Student: The target is a bacterial RNA-binding S4 domain-containing protein.

Target sequence: MPCSERQRLDTLVHQRGLAPSRAQAQALILAGAITVDGRRITQAGTQVPATAALACLQPANRYVSRGGDKLAAALTAFKPTICDRICFDVGASTGGFTDCLLQAGAKRVYAVDVGYGQLDWRLRNDDRVVVYERTNARYLQPQDLPERAHVLTIDTSFISLRLLLPALVNLLEPHAEVITLIKPQFEVGKGQVGKGGVVRDPQLHHQALLDVLTAAQACGLGVRGGIVSPLLGPKGNREFLAYYGLGAAKLPPDALHRLCRELTFPAA

Starting binder: MSEEKRELVEKLRNHIENFFEPKYEFILKEDDDFGYIVAVLQDFLIDYFGLEEVVDKFDDEDWEEIVKEFLEEFKKRR

Folding the sequences together gives this model.
């Protein structure tokens, strides 16, 4: 047995269960949270003995990505029915939302993403997960999938939810529940994202929310609630989670404005 | 440019070279909304590499420098 066998630190950190994914192992290492035989090593590709003593100076993450914590907050706030349900996770990426849905008891999760190879290996090998990589969800038709969703979650980059939501409603069961992560930097108008990638103006947050929620209702998704995400996005971007029911009663315009104001200008 | 900034530029370059996605190429070549492009690349670094804490360390001017360097290299090759 070669006890001096060496491998990349990020791989070993993940294999030892100190991080829920190799990507998070890399992040922990870069942050200085990982020690190797008592010494902090900050380069993820460092070759270390497979027998090295590893420790993490931070608490273990519950999900493969922090996206899972965002969805968990939405599940707590909105209390949708996840147990035994068919779920679509649009924008799965490494699988934070997928992981959260599985831990909430989902029967099956369709992990849909335009990218390739990003879904964490543990989730990829879970019998409850069906992987649709290199798949632009905008163009999915009901015949492309073996079943319709009881629950739809969306966490996507660069494409507006105003374009996605109308395209996805055909994939849903009657009375399906929908949760979207709303990222204002991908909803505001041209030139309204700062050069650091951040939308800081709460009036722009309000308009982005209103635009998304209005578009959702126009395609039959009645708005049932919203929360400010408990975690900020990149560079402190404020994010929001909204909850909808297919065929649920629409909020009138004044109630939509009131909801958006409460989310973007909360009382102290 | 600091070693950490160079590392981010290299990760962006390596991803585009190894996992070429036509949609990213269109956004990076054709869209002239710089702030939006910065946001897209930040989201990619977090989603693919889990680098949220590293991404958050840099201010707006740092991000302008990182993304301009990357885009200059990317557009020159394409």
């Amino acid at each position: 047995m070669p006890c001096s066998e060496r491998q990349r630190l990020d791989t070993l950190v993940h294999q030892r269960g100190l991080a829920p994914s190799r990507a998070q192992a890399q992040a922990l290492i870069l942050a200085g949270a990982i020690t190797v035989d008592g010494r902090r090593i900050t380069q993820a590709g460092t070759q270390v003995p497979a027998t090295a003593a590893l420790a993490c100076l931070q608490p273990a993450n519950r999900y493969v990505s922090r996206g899972g914590d965002k969805l968990a907050a939405a599940l707590t706030a909105f209390k949708p029915t996840i147990c035994d349900r068919i779920c679509f996770d649009v924008g799965a990426s490494t699988g934070g939302f997928t992981d959260c849905l599985l831990q909430a008891g989902a029967k099956r999760v369709y992990a849909v993403d335009v990218g390739y190879g990003q879904l964490d290996w543990r989730l990829r090998n879970d019998d409850r997960v069906v992987v649709y990589e290199r798949t632009n969800a905008r163009y999915l038709q009901p015949q492309d999938l073996p079943e319709r969703a009881h629950v739809l979650t969306i966490d996507t980059s660069f494409i507006s939810l105003r374009l996605l939501l109308p395209a996805l409603v055909n994939l849903l069961e009657p009375h399906a529940e929908v949760i979207t992560l709303i990222k204002p930097q991908f909803e505001v108008g041209k030139g309204q994202v700062g050069k650091g990638g951040v939308v800081r103006d709460p009036q722009l947050h309000h308009q982005a929310l209103l635009d998304v929620l209005t578009a959702a209702q126009a395609c039959g998704l009645g708005v049932r609630g919203g929360i400010v995400s408990p975690l900020l996005g990149p560079k402190g971007n404020r994010e929001f989670l909204a909850y909808y029911g297919l065929g649920a009663a629409k909020l009138p315009p004044d109630a939509l404005h009131r909801l958006c104001r409460e989310l973007t200008f909360p009382a102290a | 440019m600091s070693e950490e900034k160079r590392e981010l530029v290299e990760k962006l370059r390596n991803h585009i070279e190894n996992f070429f996605e036509p949609k990213y190429e269109f956004i990076l070549k054709e869209d002239d909304d710089f702030g939006y492009i910065v946001a897209v690349l930040q989201d990619f670094l977090i989603d693919y590499f889990g680098l949220e804490e590293v991404v958050d360390k840099f201010d707006d001017e740092d991000w302008e420098e990182i993304v301009k360097e990357f885009l200059e290299e990317f557009k020159k090759r394409r």

Tutor: All structures and effects on binding here are predictions from modelled interfaces, not measurements.

Student: What do the binder edits I27->V, D47->G and F49->L do? I27 rests on target F158, D47 grazes target S93 and T94, and F49 brushes target A23, Q26 and A27.

Tutor: They give a poorer predicted binder, so the start remains the reference. G47's backbone hydrogen-bonds to target S93, but V27 and L49 make no lasting contact and the binder shifts. Smaller side chains may leave too little packing.

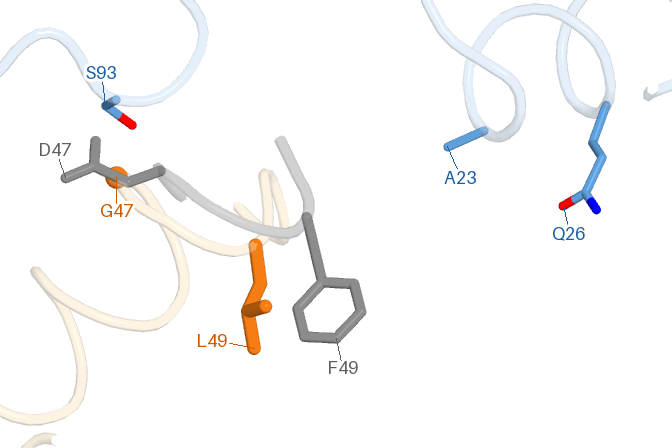
D47->G and F49->L near target A23, Q26 and S93, with old side chains gray, new ones orange and target residues blue. Only one of the repeated predictions is pictured each time, with dashes for its possible hydrogen bonds; the description keeps to bonds found in a majority of the models.

Student: How about E3->S, D32->P and D33->L? E3 has no steady partner, loop residue D32 salt-bridges to target K190, and D33 lies against that lysine while hydrogen-bonding to target G191's backbone.

Tutor: These are predicted to be very damaging. The binder moves, S3 and P32 find no partner, and L33 keeps only the packing. Removing both acids beside a lysine is a plausible cause.

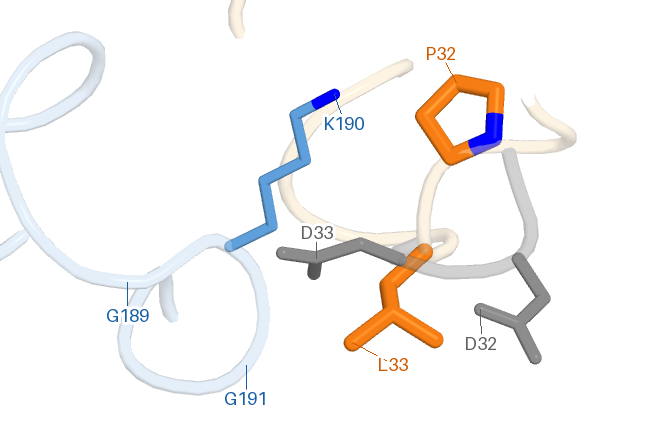
D32->P and D33->L beside target G189, K190 and G191.

Student: And D33->F, Q42->H, Y48->Q and G50->M? Besides D33's loop contacts, Q42 hydrogen-bonds to target G196's backbone, Y48 leans on target Q118, and G50 skims target A23 and A27.

Tutor: This variant is predicted to bind worse. In a shifted pose, F33 meets target K190, H42 target P234 and K235, Q48 target S93 and T94, and M50 a patch including target R66. These apparently cannot replace the lost K190 salt bridge and hydrogen bonds to the target backbone.

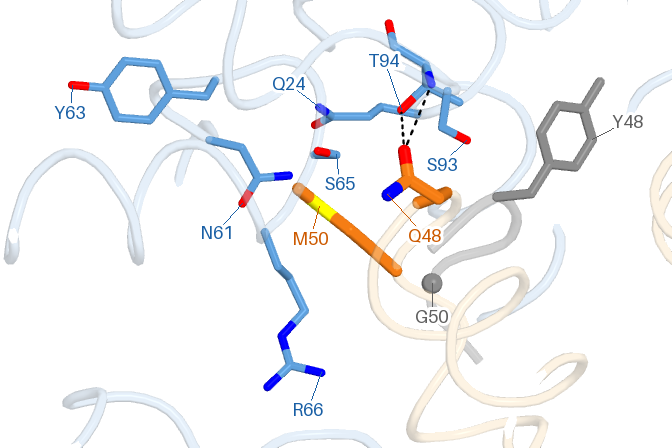
Y48->Q and G50->M near target Q24, R66, S93 and T94, with the old binder laid onto the new pose.

Student: What about A39->E, D43->E and D60->P? In the second helix, A39 nestles against target Q185, F186 and G197, while D43 touches target S157 and F186 and pairs with K183. D60 contacts target G196 and salt-bridges to R200.

Tutor: Binding is far less likely, by the model, and no reliable pose emerges. Glutamate may crowd the alanine's site, though proline could also disturb the fourth helix.

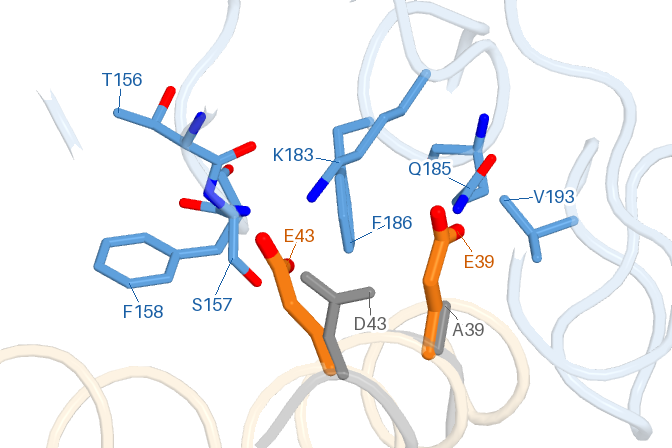
A39->E and D43->E near target K183, Q185 and F186, with the variant laid onto the earlier pose.

Student: Suppose we take G35->A, E53->R and E64->D. G35 lightly touches the target loop around V193, E53 grazes target A31, and E64 salt-bridges to target K195.

Tutor: That is computed to be unfavorable. A35 reaches target V193 and R53 hydrogen-bonds to target Q58, but the shorter D64 hardly reaches K195, and D60 loses target R200. The lost charge pairs may outweigh the gains.

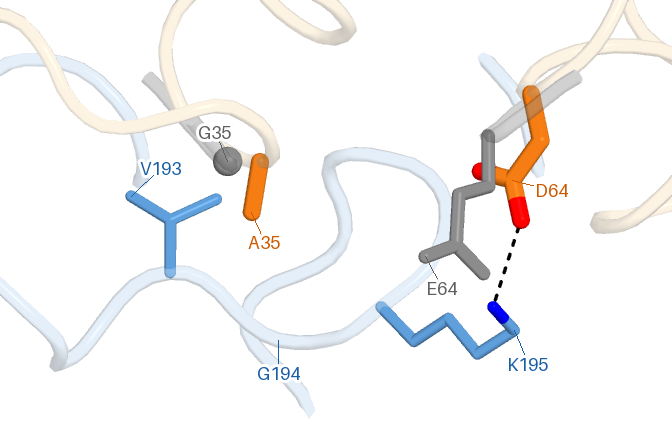
G35->A and E64->D beside target V193, G194 and K195.

Student: What follows from E3->R, I27->V, G35->I and A39->V? E3 is free, I27 lies on target F158, G35 skims the target's V193 loop, and A39 sits against target Q185, F186 and G197.

Tutor: A much poorer predicted binder, with no dependable placement. Isoleucine and valine branch close to the backbone and could be awkward at these helix positions, but no edit is isolated.

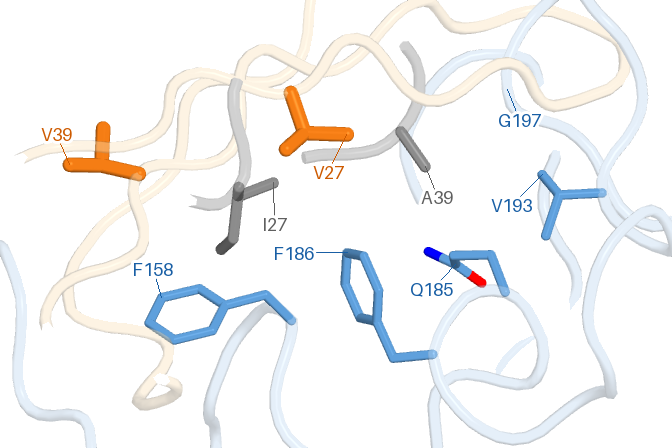
A39->V and I27->V near target F158, Q185 and F186, with the variant laid onto the earlier pose.

Student: Then I27->V, G35->L, E53->K and V55->I? I27 contacts target F158, V55 contacts target K235, and G35 and E53 only graze the target's V193 loop and A31, respectively.

Tutor: The variant is predicted to bind far worse, again without a trustworthy pose. Leucine may fit that loop badly, although I27->V, shared with earlier setbacks, is also suspect.

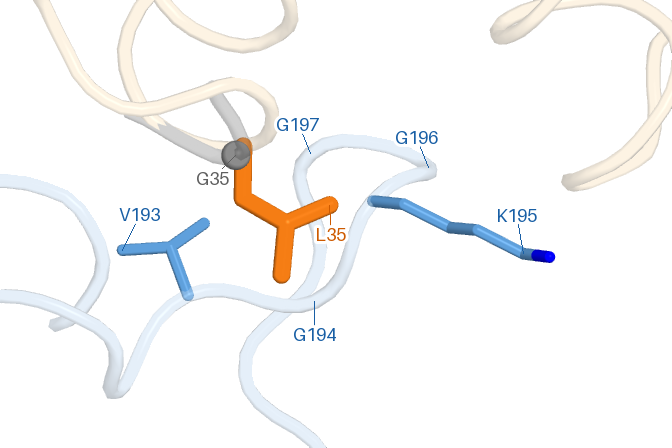
G35->L beside target V193 through G197, with the variant laid onto the earlier pose.

Student: How does the trial of Y24->L, A39->Q and D60->T go? Y24 has no regular partner, A39 adjoins target Q185, F186 and G197, and D60 pairs with target R200.

Tutor: It is computed to be strongly unfavorable, and its placement is uncertain. Glutamate, valine and glutamine at 39 all accompany this result, suggesting room for only a small residue, though other edits always come along.

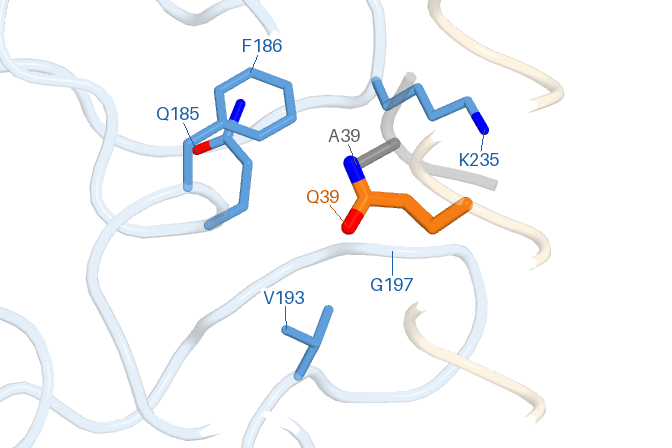
A39->Q among target Q185, F186, V193 and G197.

Student: What of V40->I, E53->D and D59->L? V40 rests on target F158, while E53 and D59 just brush target A31 and K235.

Tutor: The design is less likely to bind, by the model. I40 meets target F186 instead, D53 has no partner, and L59 still only brushes K235. The binder shifts and its acidic loop loses contacts with target K190, so valine may seat the helix better.

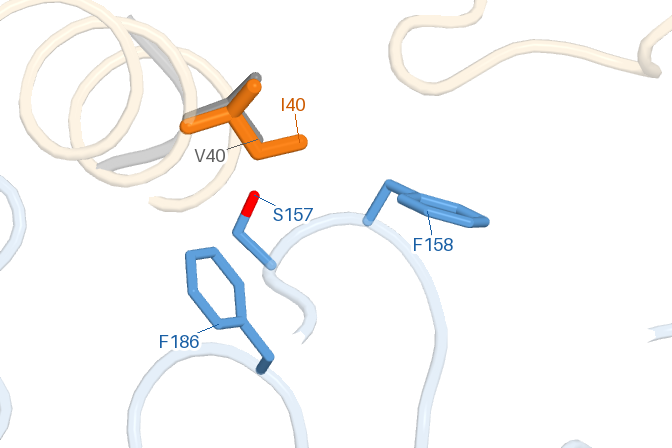
V40->I near target S157, F158 and F186.

Student: Consider K23->E, F34->Y, D43->F and E52->Y. K23 lies on target F158, F34 on target K195, D43 pairs with target K183, and E52 grazes target R66.

Tutor: These are predicted to be tolerated, with no clear gain, so the reference stays. E23 salt-bridges to target R138, F43 lies against target S157 and F158, and Y52 hydrogen-bonds to target G233's backbone, while Y34 loses contact. The K183 salt bridge seems replaceable.

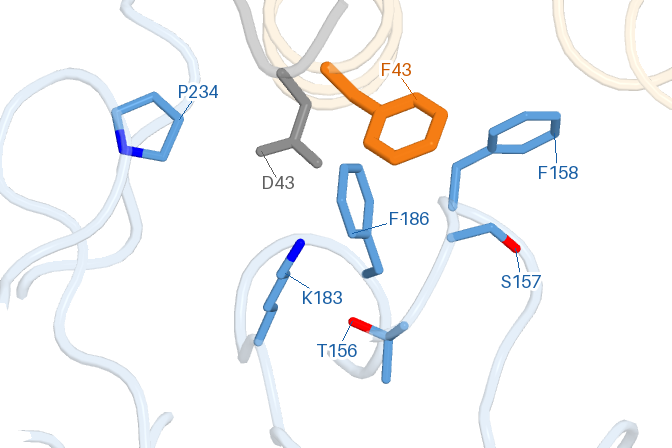
D43->F near target S157, F158, K183 and F186.

Student: And F19->I, E21->R, V40->N and D47->N? V40 touches target F158. The others make glancing contacts: F19 with target Y116, E21 with target V114 and G115, and D47 with target S93 and T94.

Tutor: Together they are predicted to be damaging. I19 and R21 have no steady contacts, N47's backbone hydrogen-bonds to target S93 and T94, and N40 sits against target F158 and F186. A polar amide probably suits those rings less well than valine.

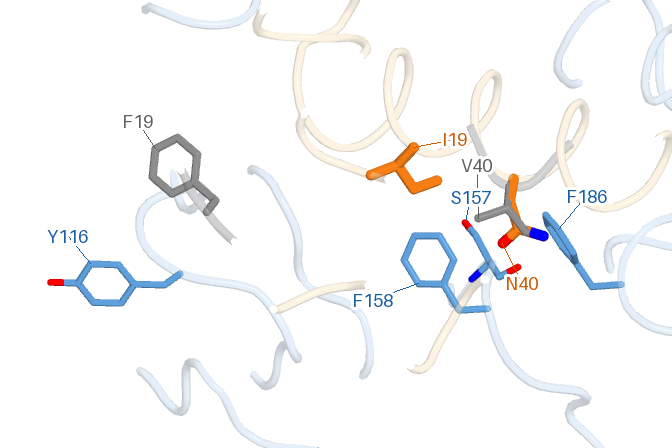
V40->N and F19->I near target Y116, F158 and F186.

Student: What happens with K11->I, G35->Y and D43->Q? K11, in the first helix, has no steady contact, G35 skims the target's V193 loop, and D43 touches target S157 and F186 and pairs with K183.

Tutor: This is a better predicted binder and becomes the reference, carrying all three edits forward. Y35 lies along target V193, G194 and K195, Q43 contacts target S157, F158, F186 and P234, and I11 has no steady partner. Broader packing may outweigh the lost salt bridges to target K183 and K190. A flat ring perhaps fits the loop where isoleucine and leucine do not, but the credit cannot be divided.

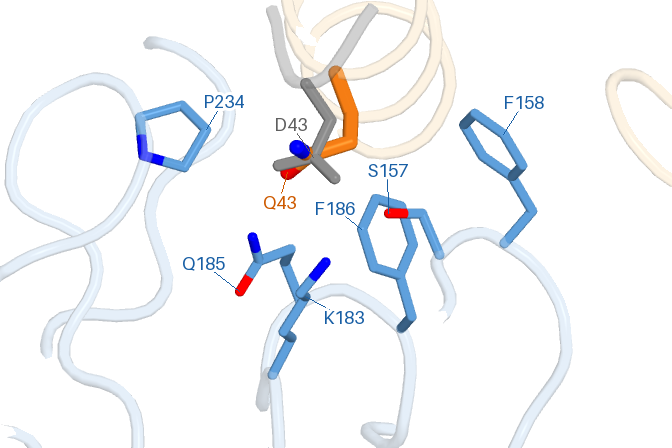
D43->Q among target S157, F158, F186 and P234.

Student: From there, what do N14->Q, V38->T and D56->N do? N14 is unpartnered, V38 rests on target G196 and G197, and D56 hydrogen-bonds with target K235 through backbone atoms.

Tutor: Predicted binding is about the same, and the edits are not kept. Q14 grazes target Q26, while T38 and N56 preserve the old contacts. Threonine resembles valine in shape, and these backbone bonds presumably need no charge.

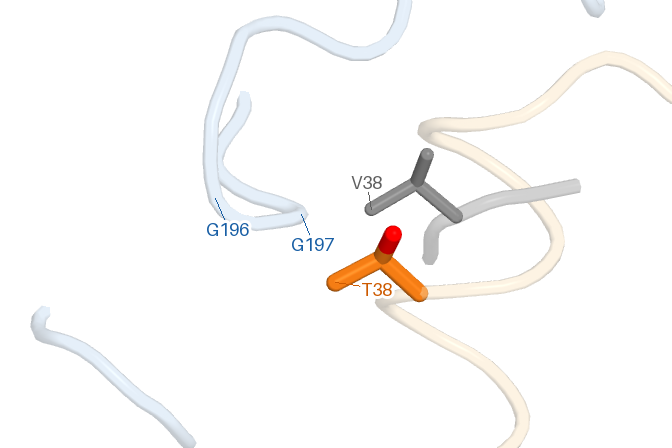
V38->T against target G196 and G197.

Student: How about E7->D, D56->N and E61->D? E7 has no steady contact, D56 bonds with target K235, and E61 salt-bridges to target K195.

Tutor: These are computed to be roughly neutral, leaving the reference unchanged. D7 touches target L30, N56 still bonds to K235's backbone, and D61 keeps the salt bridge. Similar chemistry seems to do similar work.

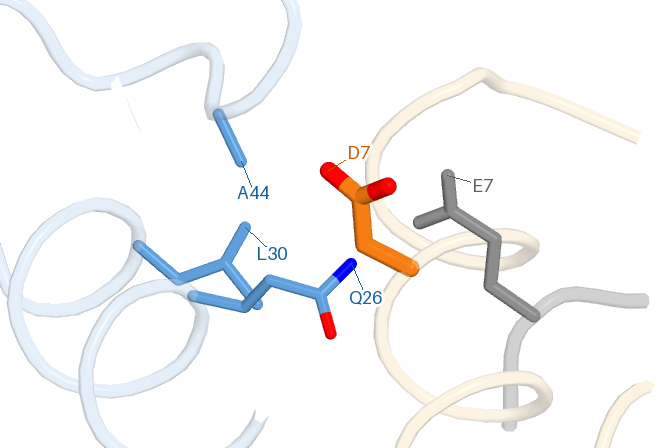
E7->D near target Q26, L30 and A44.

Student: And N18->F, V38->T, D56->N and E64->D? N18 is unpartnered, V38 and D56 hold target G196, G197 and K235 as before, and E64 now only grazes target K195.

Tutor: The design is predicted to bind better and becomes the reference with all four edits. F18 settles on target F158, T38 and N56 keep their contacts, and D64 has none. Binder D32 also regains its salt bridge to target K190. Since V38->T and D56->N appeared in a neutral trial, the new aromatic contact is the likeliest contributor, though it is not isolated.

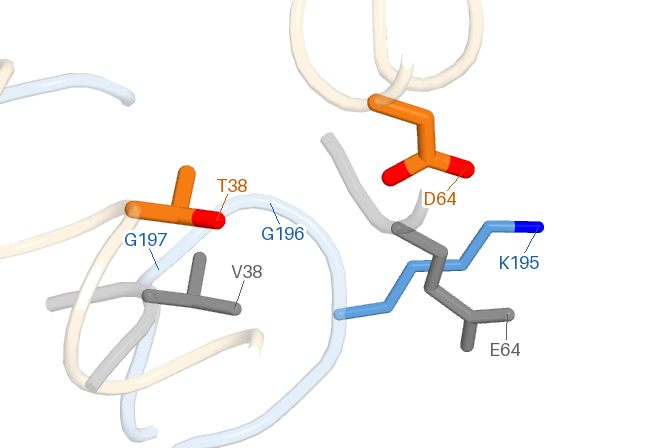
V38->T and E64->D near target K195, G196 and G197.

Student: What about I11->K, T38->V, Q42->K and D60->E? I11 now rests on target Q26 and A27, T38 on target G196 and G197, and D60 on target K195, while Q42 hydrogen-bonds to G196's backbone.

Tutor: They are computed to be unfavorable and are dropped. V38 and K42 keep the old contacts, and E60 adds a salt bridge to target R200. But K11 loses its packing, and binder E4 leaves target L30, suggesting that the first helix's grip matters.

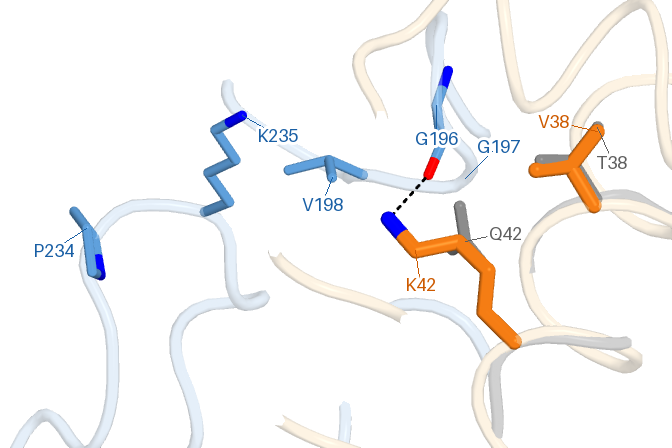
Q42->K and T38->V near target G196, G197, P234 and K235.

Student: Which design is best overall, and what does this target want?

Tutor: The best combines K11->I, N18->F, G35->Y, V38->T, D43->Q, D56->N and E64->D. It is a far better predicted binder than the start, with a confidently modelled interface.

Final binder: MSEEKRELVEILRNHIEFFFEPKYEFILKEDDDFYYITAVLQQFLIDYFGLEEVVNKFDDEDWDEIVKEFLEEFKKRR

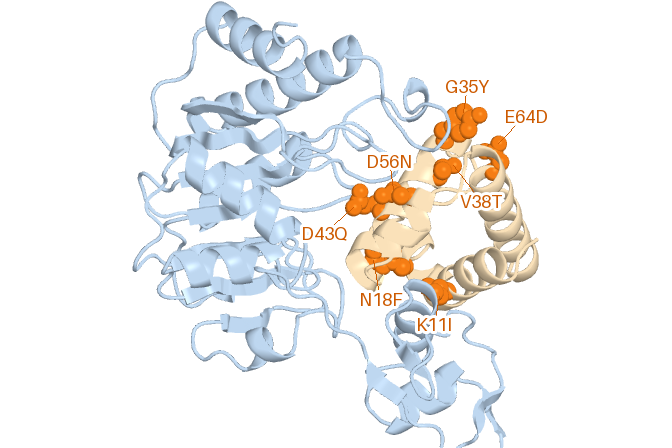
The final complex, with the target pale blue, the binder pale orange and the changed side chains as orange spheres.

Tutor: The predictions favor nonpolar cover for target F158 from binder F18, I27 and V40, with neutral Q43 alongside. Along the target loop from V193 to G197, they favor tyrosine at binder 35, valine or threonine at 38, and a small alanine at 39. Acidic D32 and D33 suit target K190, Q42 and N56 hydrogen-bond to the target backbone, and binder I11, F49 and L51 cover the target helix around A27.

The predictions argue against enlarging binder 39, putting isoleucine or leucine at 35, replacing V40 with isoleucine or asparagine, shrinking I27, or stripping the acids from 32 and 33. Because the edits come in groups, each preference remains an inference.